User: The target is an ASCH domain-containing protein from Micrococcales.

Target sequence: MPVQQQVIEFHPRHRAAVLNGTKTLTVRWNEAITVGAAWLAFDPAGREMLDGVVLKIQRFPLNKLTAAAVRAPENTDMAEYVRQLRENYYPSMPTDALLDVVHFRIQGPQHR

Starting binder: EDAITLTLYIGDYSIEFKYLLEKKRLDVTIKNEKTGRTVFVPKPADSPEKLRRAVDFALAVAAFFMDQQ

Computed backbone of the complex, before any changes:
């Protein structure tokens, strides 16, 4: 049966944490991520894709994103968190953007 | 939504590059035309540098997908 495979790119520094299960959340904007199977990509040259699954996606307006929602320390400056996200990854992100808090995990080989 | 679309055909595969003008996002769909299997690679691309990076990444994904078939 045909299946659409999505791909989620990570910086290579996150590979170990994703593989060992300590990183299971990522915040994205304008990336069209959906619940379901996903290749997790850490190598920009495309030599490795790991099997993963998106379990849940929570959407927040920028001004409603909480430290708890992103598993950050409770005293995190969330305005600065959002400013860094815009500056480092999404410079055209509008003030009315909805952020995706993507819950995922690595998984083993698919049986079907 | 208004988009600029380019489609390449390589053997049994097609690679559709769809640039969404309002979202400033490159949506790449890589399809094995014999099996119907597809890979979808959406990347924000709001500058020439990010567009080049998005294209490069999508081509890397395409190479990986083709090599697995």

Reply: Every structure and mutation effect discussed here is a computed prediction, not a measurement.

User: Does the first candidate, with binder mutations R25L, F57H and F65P, strengthen or weaken the complex?

Reply: It is predicted to weaken it greatly. In the starting binder, R25 hydrogen-bonds to target N30, while F57 and F65 on the helix rest against target V7, E9, A41 and W39. The candidate cannot be placed reliably on the target. Losing hydrophobic rings or putting proline in a helix could hurt, but the effects cannot be separated. The starting design remains the incumbent, the best so far, on which each candidate is built.

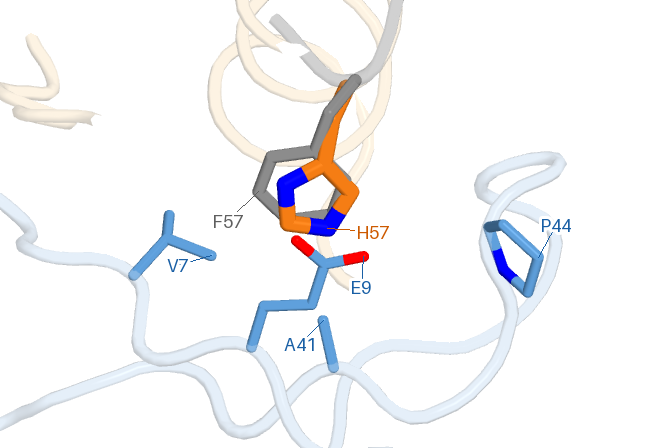
F57H overlaid on the earlier pose near target V7, E9, A41 and P44, with the old side chain gray, the new one orange and target residues blue. In every panel, a dashed line is a polar contact in that particular model; the discussion ignores those that don't recur across predictions.

User: Does R37D make the binder stick better?

Reply: No, predicted binding is much worse. R37, on the binder's fourth strand, only grazes target V3, and D37 finds no lasting partner. The binder shifts, pulling its V39 and F64 off target W39 and its F40 side chain off target Q4, which may explain the drop.

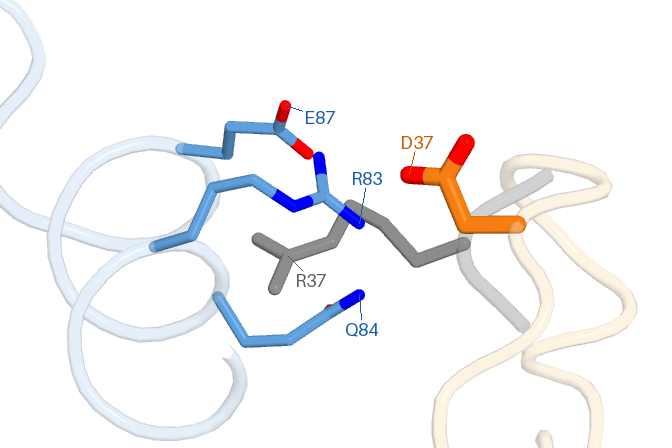
R37D with the old binder overlaid on the new pose, near target R83, Q84 and E87.

User: What happens to binding with P44V, K50F and F57R?

Reply: Predicted binding decreases sharply. Binder V44 trades target E31 for W29. F50 still touches target P91 but lacks lysine's hydrogen bond to the target Y89 backbone. R57 gains a salt bridge to target E9 and a hydrogen bond to the D43 backbone, yet gives up V7 and A41. The new polar contacts may not repay that lost hydrophobic packing.

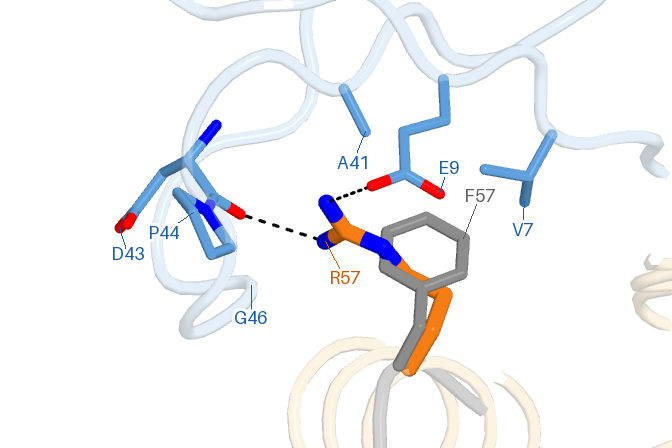
F57R among target V7, E9, A41, D43 and P44.

User: Would you expect F40L to help the binder engage the target?

Reply: Yes, it is predicted to help, and this candidate becomes the incumbent. Like phenylalanine, L40 on the fourth strand lies against target Q4 and pairs its backbone with target Q5 and V7. The smaller side chain may fit more easily, but these unchanged contacts do not explain the gain.

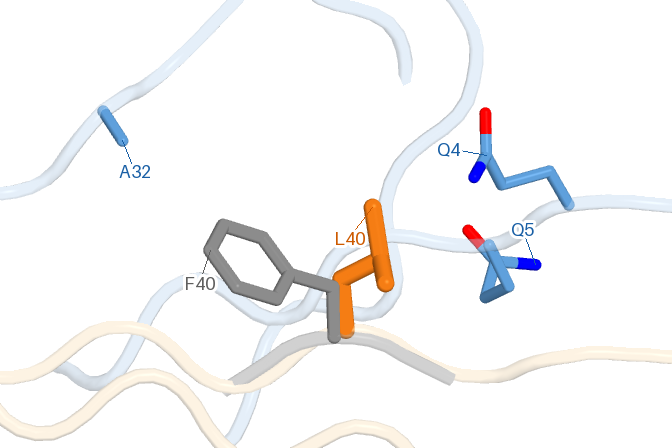
F40L beside target Q4, Q5 and A32.

User: With L40 in place, would R37D compromise the binder's hold?

Reply: Yes, the modelled hold is severely compromised. The incumbent's R37 leans on target M1, and with aspartate no dependable binding arrangement emerges. The shorter, oppositely charged side chain appears unsuitable as a lone change in this background.

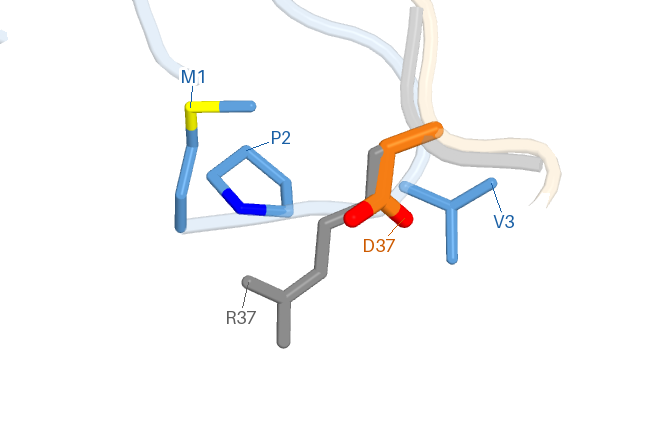
R37D overlaid on the earlier pose near target M1, P2 and V3.

User: Do D46E, A60V and Q68N render the binder less effective?

Reply: Yes, far less effective in the prediction. The binder's loop residue D46 hydrogen-bonds to target S92, while its helix residues A60 and Q68 touch target A45 and W39. The mutations are chemically mild, though each alters reach or bulk. The candidate's placement is too uncertain to show which matters.

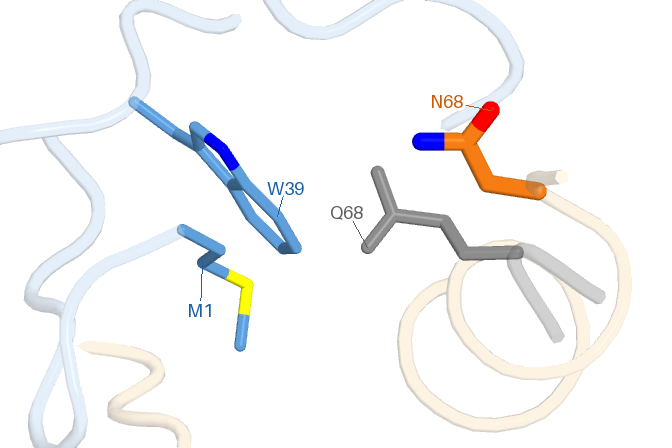
Q68N overlaid on the earlier pose near target M1 and W39.

User: Does F65Y strengthen or weaken the complex?

Reply: It weakens the predicted complex greatly. F65 on the binder's helix nestles against target M1 and W39, whereas the tyrosine version has no convincing docked position. Only a hydroxyl is added, suggesting that this spot tolerates extra polarity or length poorly.

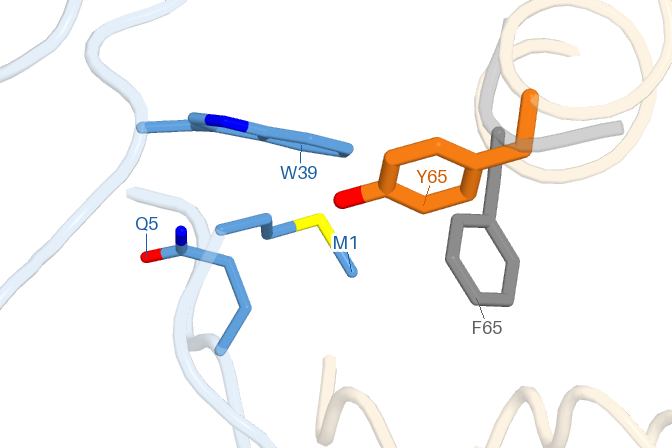
F65Y overlaid on the earlier pose near target M1, Q5 and W39.

User: Does V55A improve the binder's grip?

Reply: No, the computed grip is much worse. Neither residue at this helix position keeps contact with the target, yet the binder docks differently. Valine may support the binder's own fold, but the interface contacts offer no explanation.

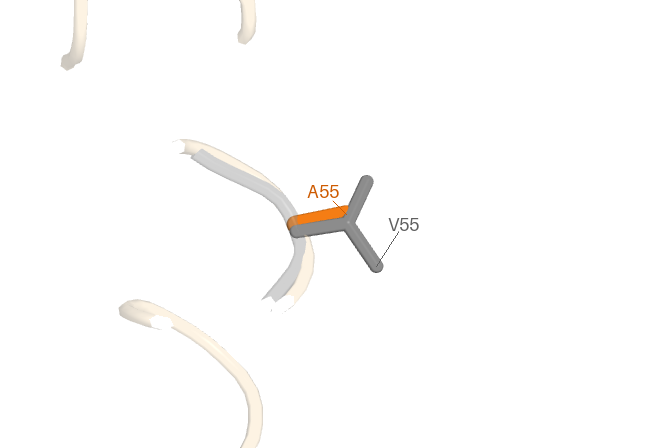
V55A with the old binder overlaid on the new pose and no target residue near enough to draw.

User: What happens if V39N, K43L and Q68R go in together?

Reply: Expected binding falls steeply. Binder N39 replaces hydrophobic packing against target W39 with a hydrogen bond, L43 cannot keep the salt bridge to target E9, and R68 leaves W39 to brush target R47. Binder F64 also loses W39. Uncovering the tryptophan and removing a charge pair are both plausible costs.

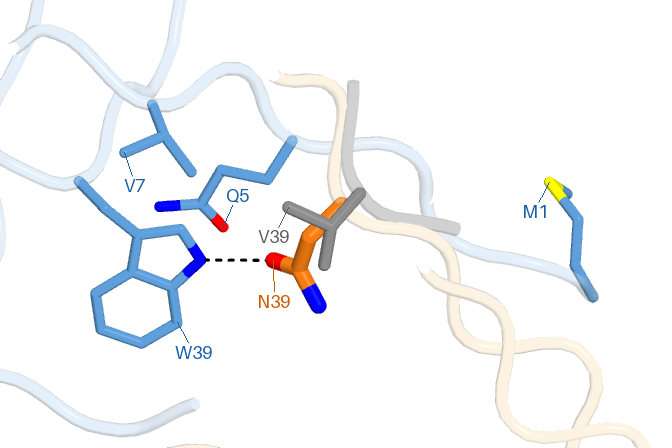
V39N near target M1, Q5, V7 and W39.

User: Should P42V help engagement?

Reply: No, it is predicted to hinder it badly. P42 on the binder's fourth strand fits against target E31 and A32. V42 has no stable contact, and the binder sits differently. A branched side chain may be awkward against this target loop.

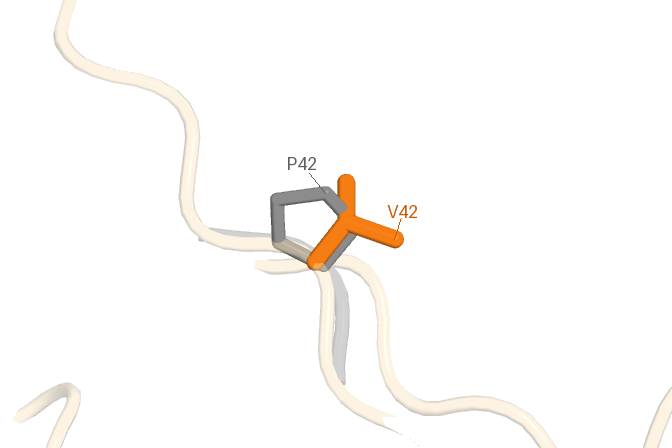
P42V with the old binder overlaid on the new pose and no target residue within drawing range.

User: Would R25V likely loosen the hold?

Reply: Yes, the predicted hold is far looser. R25 on the binder's third strand lies along target N30 and hydrogen-bonds to it. Valine hardly reaches N30, and binder K23 loses its backbone hydrogen bond there too. A long side chain may steady this edge of the interface.

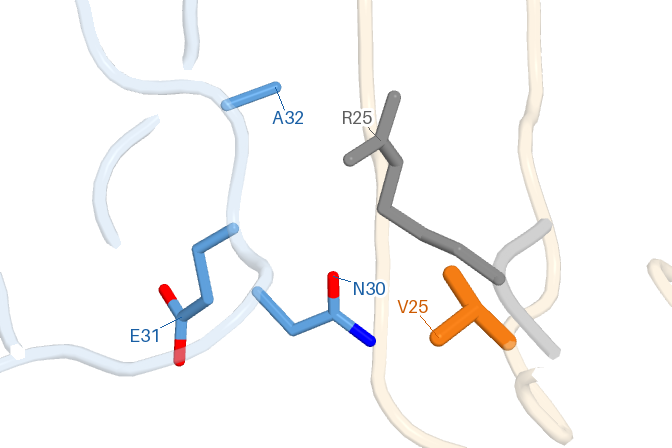
R25V beside target N30, E31 and A32.

User: Does D46Q make the binder less effective?

Reply: Yes, it is modelled as much less effective. Binder D46 touches and hydrogen-bonds to target S92, while Q46 holds on to nothing in an altered pose. Aspartate's short reach, its charge or both may matter here.

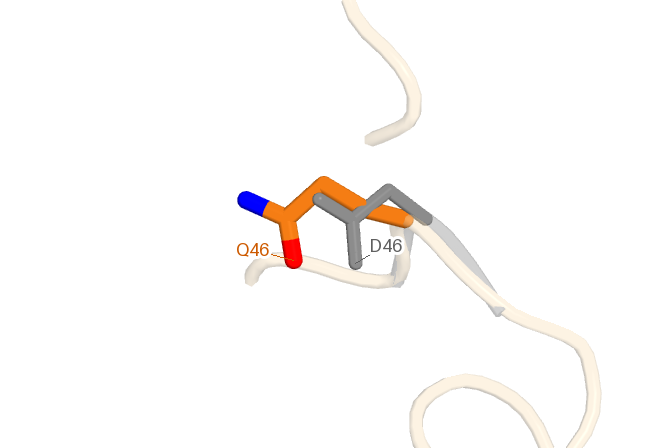
D46Q with the old binder overlaid on the new pose and no target residue close enough to show.

User: Do R53N, A60Y and V61W strengthen or weaken the complex?

Reply: They are predicted to weaken it severely. On the binder's helix, N53 drops the salt bridge to target E9. Y60 still meets target A45, and W61 adds target W39 to V7 and M49, but binder F57 loses target A41. The larger rings may crowd an already well-fitted surface.

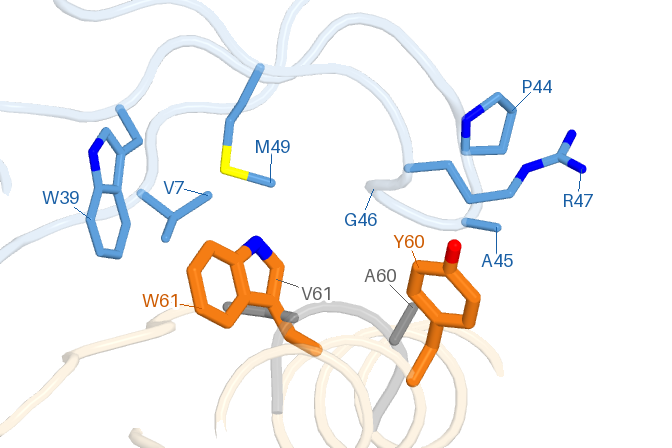
V61W and A60Y near target V7, W39, A45 and M49.

User: Do K23T, L40Y and D46N make the binder stick better?

Reply: No, computed binding is far worse. Binder T23 keeps the backbone hydrogen bond to target N30, and N46 keeps its bond to target S92. Y40 still pairs with target Q5 but no longer with V7, although binder V39 gains contact with Q5. Frayed strand pairing or the lost charge at position 46 could be responsible.

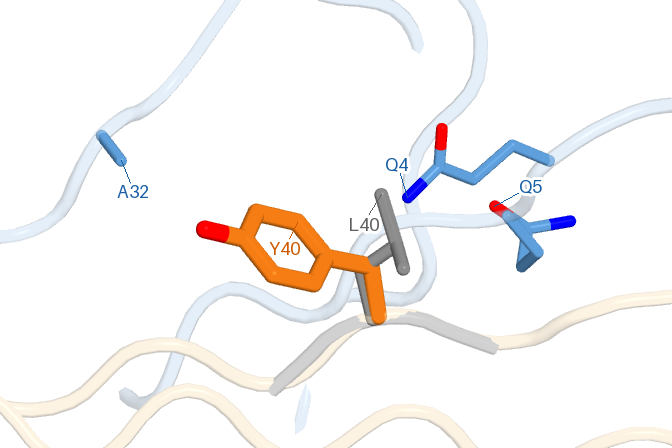
L40Y beside target Q4, Q5 and A32.

User: What happens to binding with Y13F, R37D and P42S?

Reply: Predicted binding increases, and all three mutations join L40 in the new incumbent. Binder S42 retains contact with target E31 and A32 and adds a hydrogen bond to the A32 backbone. D37, harmful alone, now touches target V3 and hydrogen-bonds to its backbone. Position 13, on the binder's second strand, has no persistent target contact either way.

Elsewhere, binder V39 gains target Q5, while R25 loses its hydrogen bond to target N30 and L40 its packing against target Q4. This comparison cannot credit any single mutation.

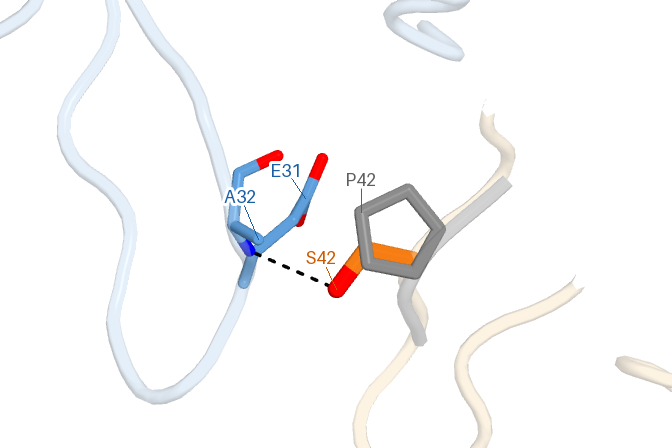
P42S beside target E31 and A32.

User: Would you expect R53N alone to help engagement?

Reply: No, modelled engagement seems about the same, so the incumbent stays. The binder's helix loses its salt bridge to target E9, and N53 forms no replacement. That bridge appears dispensable, perhaps because binder K43 also pairs with E9.

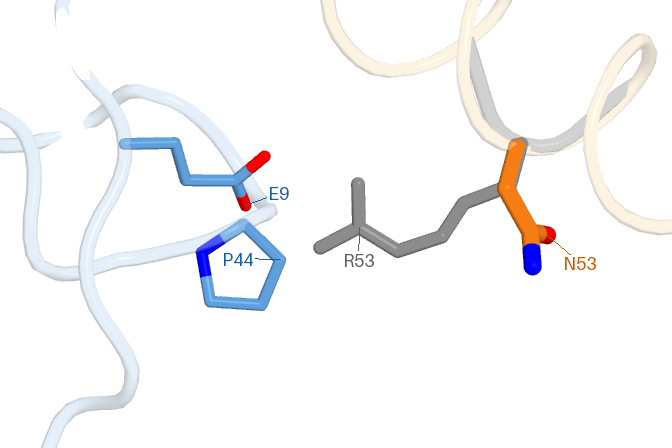
R53N near target E9 and P44.

User: Would G36K, P44T and R53H compromise the hold?

Reply: Unlikely; the predicted hold is roughly unchanged, and the incumbent is kept. Binder K36 settles against target P2. T44 exchanges proline's packing against target N30 and Y90 for contact with W29 and hydrogen bonds to the W29 and N30 backbones. H53 hydrogen-bonds to target E9 in place of the salt bridge, and binder V39 loses target Q5. Gains and losses may cancel.

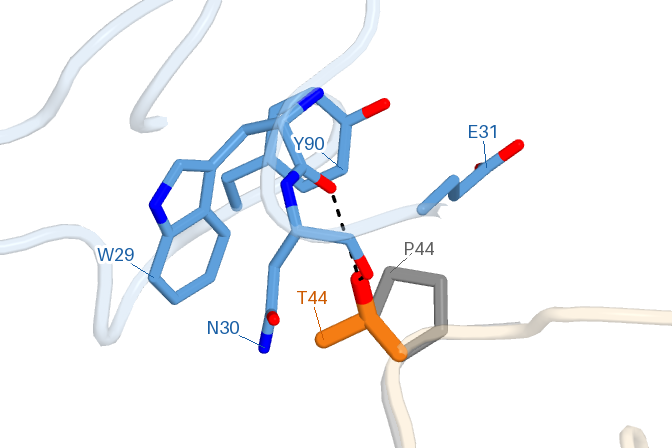
P44T among target W29, N30, E31 and Y90.

User: Do R25M, V61E and F64D render the binder less effective?

Reply: Yes, it is expected to be far less effective. In the incumbent, R25 touches target N30, while V61 and F64 cover target V7, W39, R47 and M49. No trustworthy pose is found for the candidate. Placing carboxylates on that largely hydrophobic patch is probably costly, though R25M may contribute.

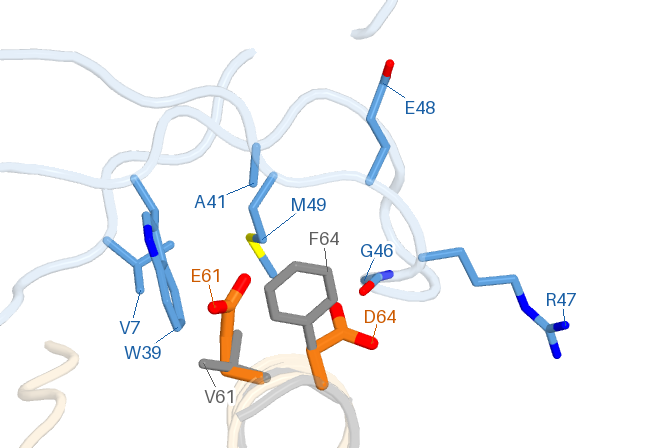
F64D and V61E overlaid on the earlier pose near target V7, W39, R47 and M49.

User: Does S42P strengthen or weaken the complex?

Reply: It weakens the predicted complex, so S42 stays. Proline still fits against target E31 and A32 but cannot donate a hydrogen bond to the A32 backbone. Binder V39 also loses target Q5, although R25 regains its hydrogen bond to target N30. This reversal isolates position 42 and supports a contribution from serine, probably through its bond to A32.

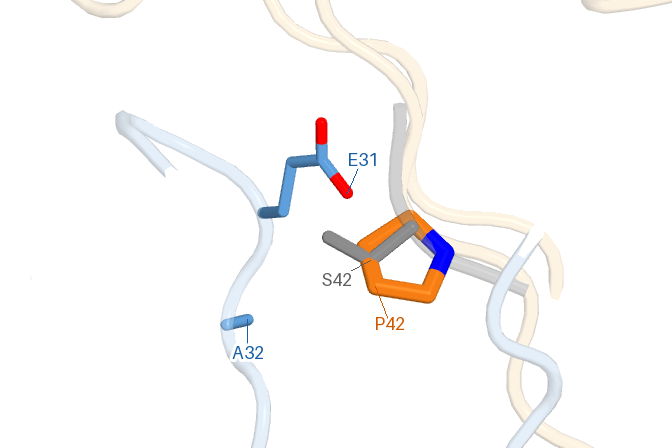
S42P beside target E31 and A32.

User: Which design is best overall?

Reply: The incumbent carrying Y13F, R37D, F40L and P42S. It has a confidently modelled interface and is predicted to bind far better than the start.

Final binder: EDAITLTLYIGDFSIEFKYLLEKKRLDVTIKNEKTGDTVLVSKPADSPEKLRRAVDFALAVAAFFMDQQ

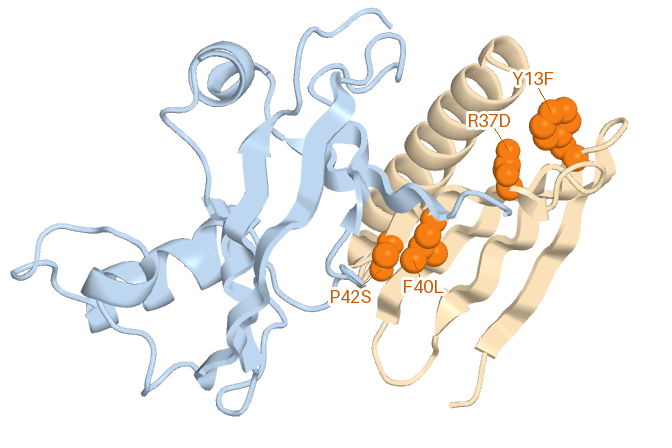
The whole final complex, with the target pale blue, the binder pale orange and side chains that differ from the start as orange spheres.

User: What does this target want from a binder?

Reply: The predictions favor a strand that pairs its backbone with target V3, Q5 and V7 through binder T38 and L40, with leucine preferred to phenylalanine. Serine at binder position 42, small and able to bond to target A32, is preferred to proline. D37 is favored only as part of the combination with F13 and S42.

They also favor hydrophobic cover for target V7, W39, A41 and M49, supplied by binder V39, V41, F57, V61, F64 and F65. Around that patch, they favor the binder's long R25 against target N30 and its short, acidic D46 at target S92. Binder K43 pairs with target E9, though it is never changed alone, and R53 appears replaceable.

The predictions argue against tyrosine at binder position 65, valine at 25 or 42, glutamine at 46, and trimming V55 even though it lies off the interface. Charged, polar or bulkier replacements across the hydrophobic face also look unfavorable, although most of that evidence comes from combined mutations.